Client: The target is a putative T6SS immunity periplasmic lipoprotein from Enterobacterales.

Target sequence: MKKHLLLFVPLFLSGCPMGDRINQHPAQAEVINGKLCVFVNQKNVVKNENILNVRIWKGGNNKYVYDKSYAMNPIPLEAGKCIPEISDFNFVSGAIYSITIQTPLNPYKTKFIFNKDGDEVRLEK

Starting nanobody, numbered sequentially: QVKLEESGGGLVQAGGSLRLSCAASGRTLSSYDNGWFRQTPGKERELVAAIQASDGSTHYADSVKGRFTISRDNAKSTVYLQMNSLKPEDTAVYYCAAFDTPTMTYYWGPGTQVTVSS

This is the structural model for those sequences.
């Protein structure tokens, strides 16, 4: 997909500054020990903050399928640490998901298609 | 904006019960996370109980589990804390809190005193 933007990419080869992405806050989704792990890499943490909520959206739904608030008892966003509530969530194979980890200043987001065949979990991005 | 006002505090004997109310004005509570906090002199304000806006799920401090119950009446824009089996260590100023996710803003009431005598 990103290679299909080559018409405009050469115009930015001299240094696409991080400022172009100042509102972009990625989270990561990987399979670790056969389980889905959603986390924020140290390099992507904008500021040391507490998590205020964690939300899971499933494609085809008008509402979040999971919405956990920590607003009254915030927990620290620890870089590289799997979010346990996401790891324990029962994802449906073949469905598209968007996950948001919200802090006071920043949302951290990831999107993937979840696939499970027997014990094997794979994510398509 | 929302304004919060607690009521129902007072003096009660150990083993007794009180029900605190937190009335909201300005906006309804239905979209807010709510909490009850308490503070004694010289200590930091601590969470007692919380209720989540999205599904009404609750959380309690270990020291009050099984004795206190948080609930919410969205039609009356009121959050309650039912306090049973009160102990002298429950003596504190109790504060109602609301959190508005779209604005990332906390709202606090002025507090109500609860005093539990031996």

Consultant: None of these binders has been made or tested; all structures and binding effects are predictions.

Client: The binder's CDR2 residue Gln52 hydrogen-bonds to the target backbone at Asp67 and Ser69 and rests against Lys68 and Ser69. Does Gln52Phe make the binder stickier?

Consultant: No, it is predicted to be less sticky, with no reliable pose. Phenylalanine cannot make those hydrogen bonds, which probably explains the loss.

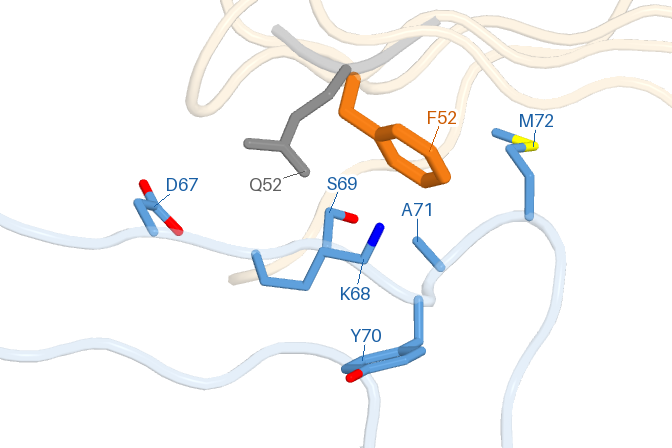
Gln52Phe overlaid on the earlier pose, with the old side chain gray, the new one orange and target residues Asp67 to Met72 blue. Each close-up shows one of several predicted models, with close polar atoms joined by dashes; only those that persist from model to model count as bonds in the text.

Client: Phe99 in CDR3 contacts target Leu52 and Ala71. What does Phe99Leu do to complex formation?

Consultant: Complex formation is predicted to be disfavoured, and the pose is uncertain. The smaller leucine may cover this hydrophobic patch less fully.

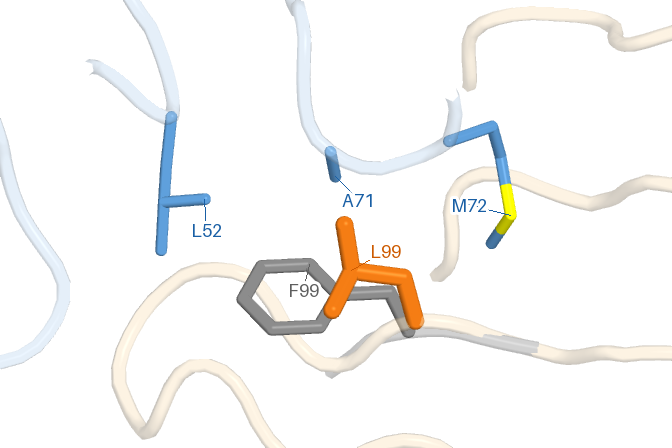
Phe99Leu overlaid on the earlier pose, near target Leu52, Ala71 and Met72.

Client: Tyr106 in CDR3 lies against target Ala71 and Met72, hydrogen-bonding to Ala71's backbone. Does Tyr106Asn improve binding, or is it a liability?

Consultant: It's a predicted liability, leaving no dependable pose. Asparagine is probably too short to replace the ring and its hydroxyl.

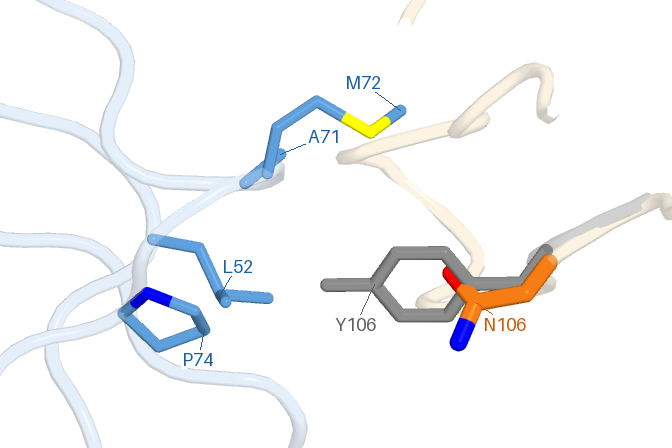
Tyr106Asn overlaid on the earlier pose, near target Ala71 and Met72.

Client: His59 in CDR2 only grazes target Asn73. True or false: His59Thr weakens binding.

Consultant: False; predicted binding improves, and this design becomes the current lead. Thr59 makes no lasting target contact, so the contacts don't explain the gain.

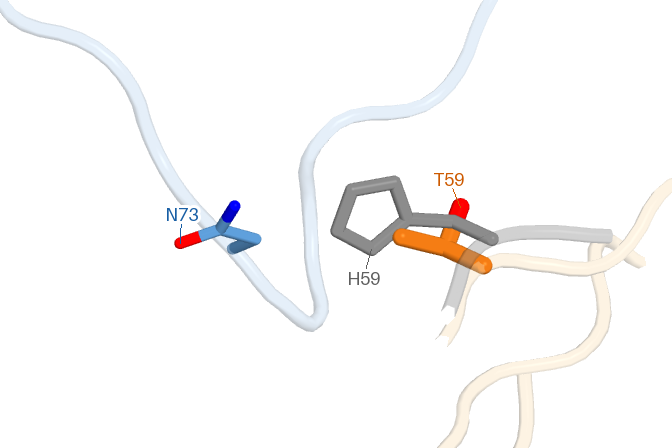
His59Thr beside target Asn73.

Client: Gly35 in CDR1 just brushes target Met72. How does Gly35Asp stack up against the current lead?

Consultant: Far behind in predicted binding, with no trustworthy pose. Aspartate likely forces bulk and charge into the hydrophobic pocket that receives Met72.

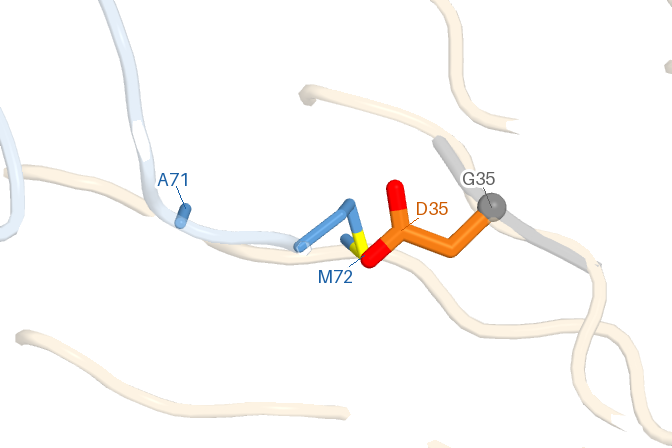
Gly35Asp overlaid on the earlier pose, near target Ala71 and Met72.

Client: Ser54 in CDR2 touches target Asp67 and hydrogen-bonds to its backbone. Is binding worse or better with Ser54Ile?

Consultant: Worse, by prediction. Isoleucine still touches Asp67 but loses the hydrogen bond, the likely cause.

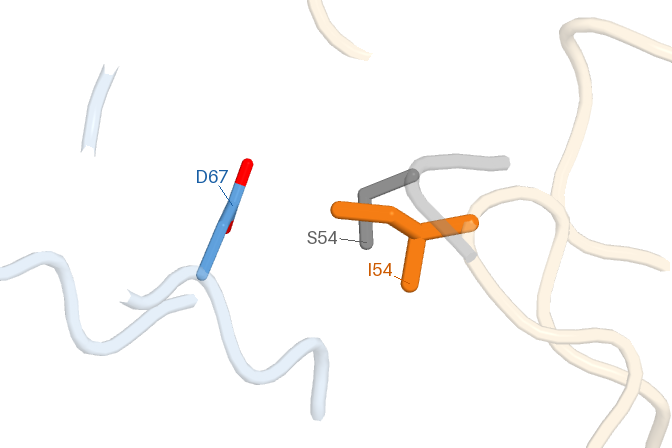
Ser54Ile beside target Asp67.

Client: Does Ser54Asn, at that same contact with target Asp67, make the binder stickier?

Consultant: No, it is modelled as about equally sticky, so serine stays. Asparagine keeps the backbone hydrogen bond without the packing, suggesting that the bond is what matters.

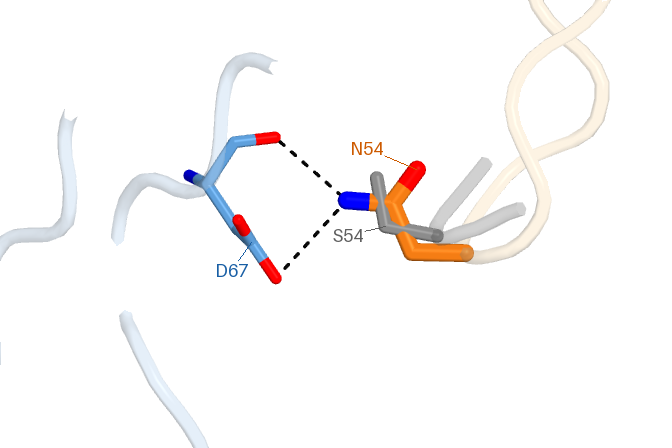
Ser54Asn beside target Asp67.

Client: Ala53 in CDR2 has no consistent target contact. What is the prediction for Ala53Arg?

Consultant: Complex formation is predicted to be favoured, and the mutation joins the current lead. Arg53 forms a salt bridge with target Asp67, apparently outweighing the loss of binder Gln52's hydrogen bond to that residue's backbone.

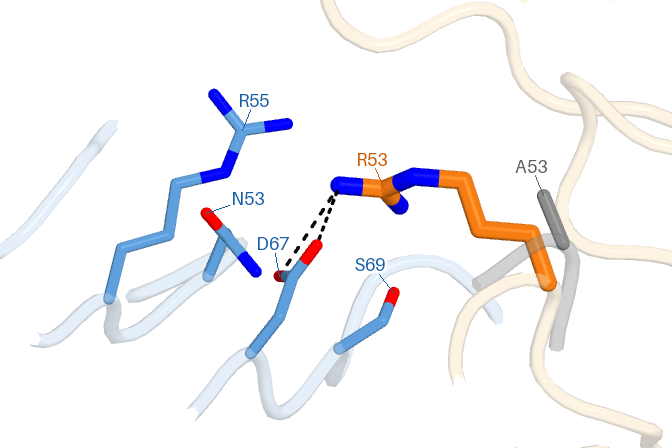
Ala53Arg with target Asn53, Arg55, Asp67 and Ser69.

Client: Binder Gln52 now touches target Ser69 and hydrogen-bonds to its backbone. Is Gln52Glu an improvement or a liability?

Consultant: Neither; it is predicted to be neutral, so glutamine stays. Glutamate preserves the Ser69 contacts and adds packing and a salt bridge with target Lys68. The cost of stripping water from the charges may cancel that benefit.

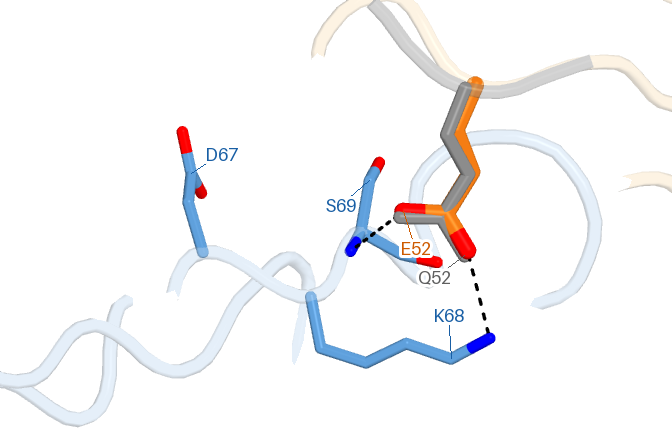
Gln52Glu with target Asp67, Lys68 and Ser69.

Client: Met104 in CDR3 currently contacts target Leu52 and Gln102. True or false: Met104Ile binds less well than the current lead.

Consultant: False; it is computed to bind better and is carried forward. Ile104 sits against target Gln102 and Pro104, while binder Thr101 gains a hydrogen bond to target Asn53. The stiffer, branched side chain may help seat the loop.

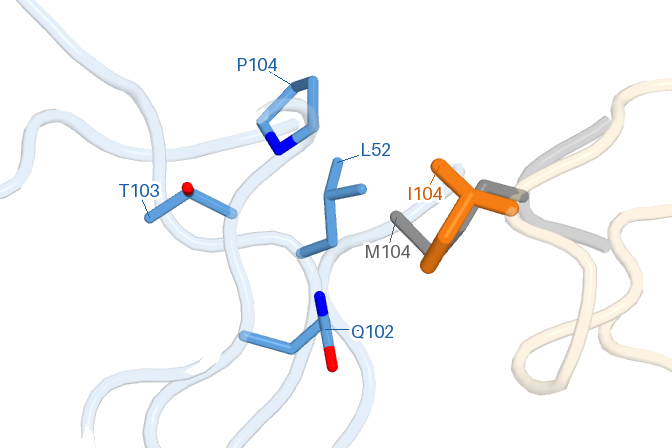
Met104Ile with target Leu52, Gln102 and Pro104.

Client: In this new background, binder Gln52 keeps its contacts with target Ser69. How does Gln52Glu compare now?

Consultant: Roughly level in predicted binding, so it isn't kept. Glutamate again holds Ser69 and pairs with target Lys68, so an extra salt bridge need not bring a gain.

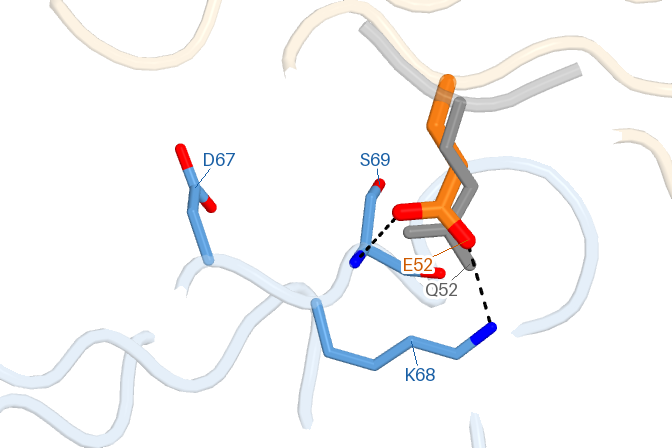
Gln52Glu near target Asp67, Lys68 and Ser69.

Client: Asn34 in CDR1 makes only glancing contact with target Met72. Is binding worse or better with Asn34Leu?

Consultant: Neither; predicted binding is about unchanged, and asparagine stays. Leucine hardly reaches Met72 either, so its hydrophobic surface probably goes unused.

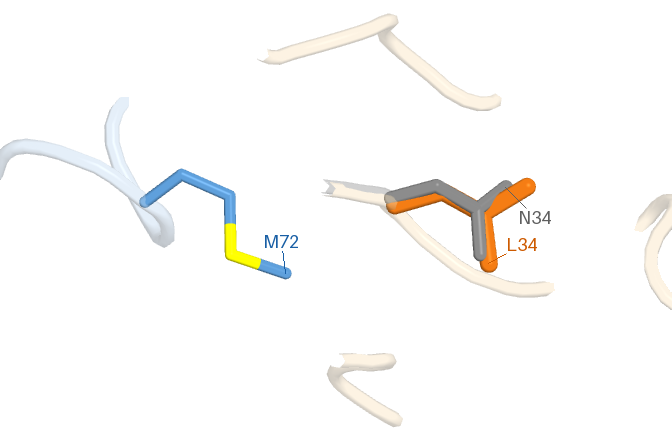
Asn34Leu near target Met72.

Client: Asp33 in CDR1 hydrogen-bonds to target Ser69. Does Asp33Ser make the binder stickier?

Consultant: No, it is predicted to be far less sticky, although serine still bonds to Ser69. Binder Thr101 trades its hydrogen bond to target Asn53 for packing, and binder Arg53 no longer sits near the like-charged target Arg55. These shifts don't explain so large a loss; aspartate's negative charge may matter.

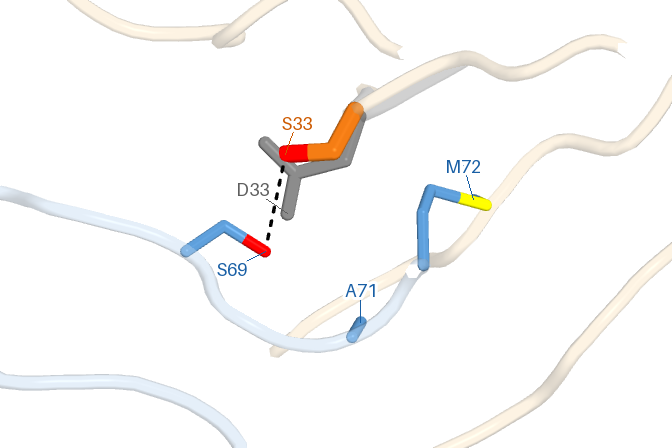
Asp33Ser with target Ser69, Ala71 and Met72.

Client: Thr101 in CDR3 hydrogen-bonds to target Asn53. How should Thr101Leu affect complex formation?

Consultant: Complex formation is predicted to be favoured, making this the current lead. Leu101 spreads across target Asn53, Arg55 and Gln102, while binder Gln52 loses its packing against target Ser69. Even polar side chains offer carbon surfaces, and covering them seems worth more than threonine's hydrogen bond.

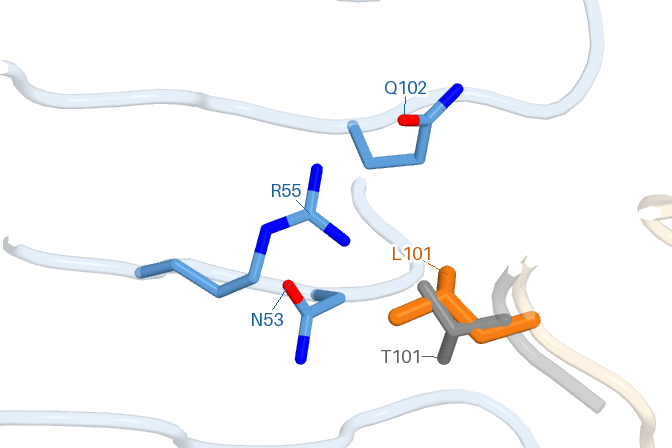
Thr101Leu with target Asn53, Arg55 and Gln102.

Client: Ala97 in CDR3 touches target Met72. Does Ala97Trp improve binding, or is it a liability?

Consultant: It's a large predicted liability, and no convincing pose emerges. The bulky indole probably fills the space Met72 needs.

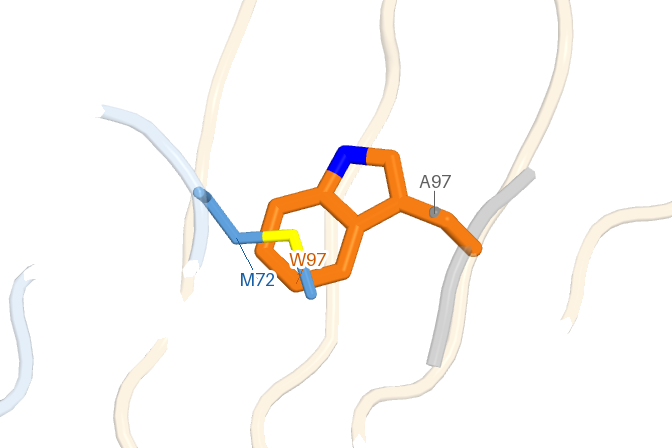
Ala97Trp overlaid on the earlier pose, beside target Met72.

Client: Binder Tyr106 rests on target Ala71 and hydrogen-bonds to its backbone. True or false: Tyr106His falls short of the current lead.

Consultant: True, it is expected to bind far less well, and its placement is uncertain. Like asparagine, histidine can donate a hydrogen bond but likely lacks tyrosine's reach.

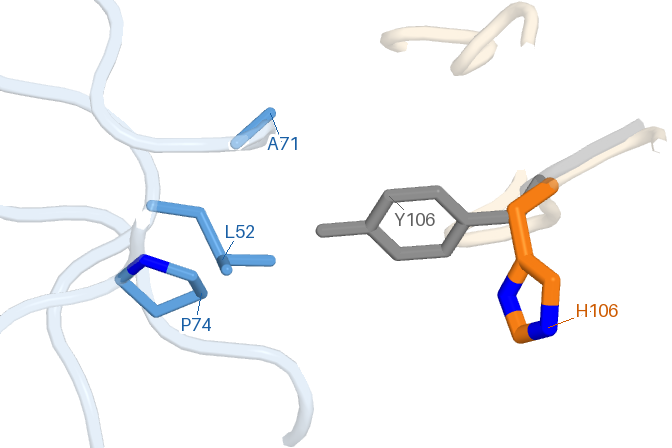
Tyr106His overlaid on the earlier pose, near target Leu52, Ala71 and Pro74.

Client: Binder Leu101 lies across target Asn53, Arg55 and Gln102. How does Leu101Lys stack up?

Consultant: Far behind the current lead, by prediction. Lysine gives up that packing and brings positive charge near Arg55. Binder Gln52 regains its packing with target Ser69, but binder Arg53 loses its salt bridge and binder Ile104 leaves target Gln102. Repulsion plausibly unsettles the wider interface.

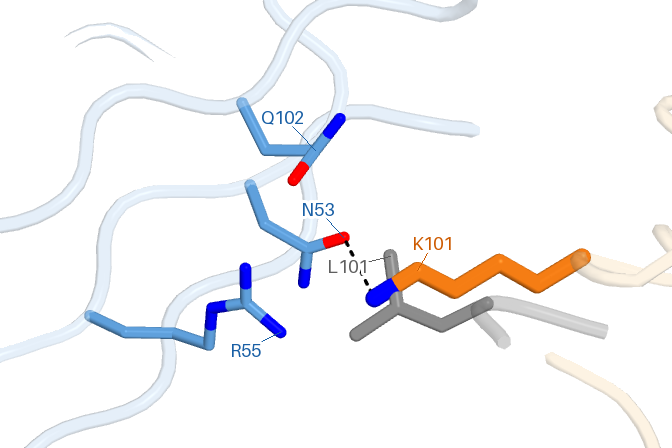
Leu101Lys with target Asn53, Arg55 and Gln102.

Client: Binder Arg53 forms a salt bridge with target Asp67. Is binding worse or better with Arg53Leu?

Consultant: Predicted binding is worse, so arginine stays. Binder Gln52 settles back against target Ser69, but leucine, like the original alanine, finds no steady partner. That points to arginine's charge as the useful feature.

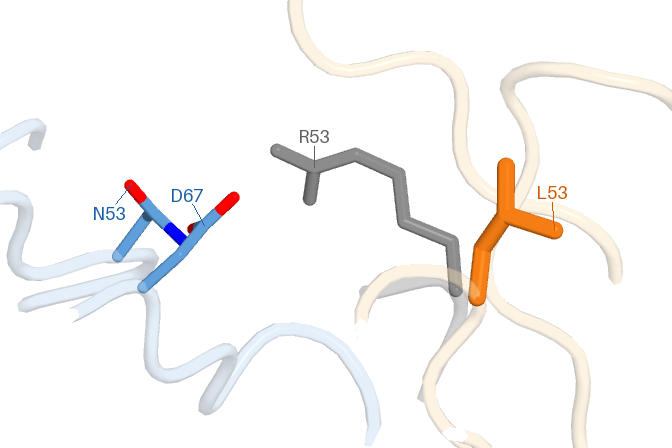
Arg53Leu with target Asn53 and Asp67.

Client: Which design is best overall?

Consultant: The one combining His59Thr, Ala53Arg, Met104Ile and Thr101Leu. It is predicted to bind far better than the start, with a confidently modelled interface.

Final sequence: QVKLEESGGGLVQAGGSLRLSCAASGRTLSSYDNGWFRQTPGKERELVAAIQRSDGSTTYADSVKGRFTISRDNAKSTVYLQMNSLKPEDTAVYYCAAFDLPTITYYWGPGTQVTVSS

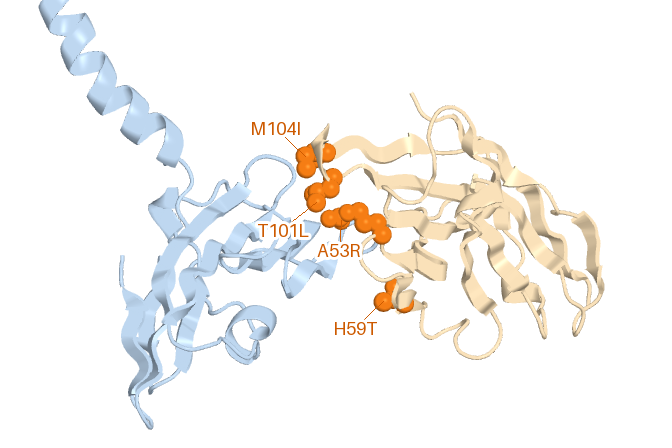
The final complex, with the target pale blue, the binder pale orange and the mutated side chains as orange spheres.

Client: What does this target want from a binder?

Consultant: The predictions favour a hydrophobic pocket for target Met72, lined by binder Phe37, Leu47, Ala50 and Ala97, with position 35 kept small. In CDR3, they favour aromatic Phe99 and Tyr106 around target Ala71, and aliphatic Leu101 and Ile104 around target Gln102.

Along the target strand from Asp67 to Ser69, they favour polar binder residues: aspartate at 33, hydrogen-bonding side chains at 52 and 54, and arginine at 53. Threonine is preferred to histidine at 59, for unclear reasons.

They argue against crowding or charging the Met72 pocket, shrinking the two CDR3 aromatics, making binder positions 52 to 54 greasy, and putting positive charge at 101 beside target Arg55.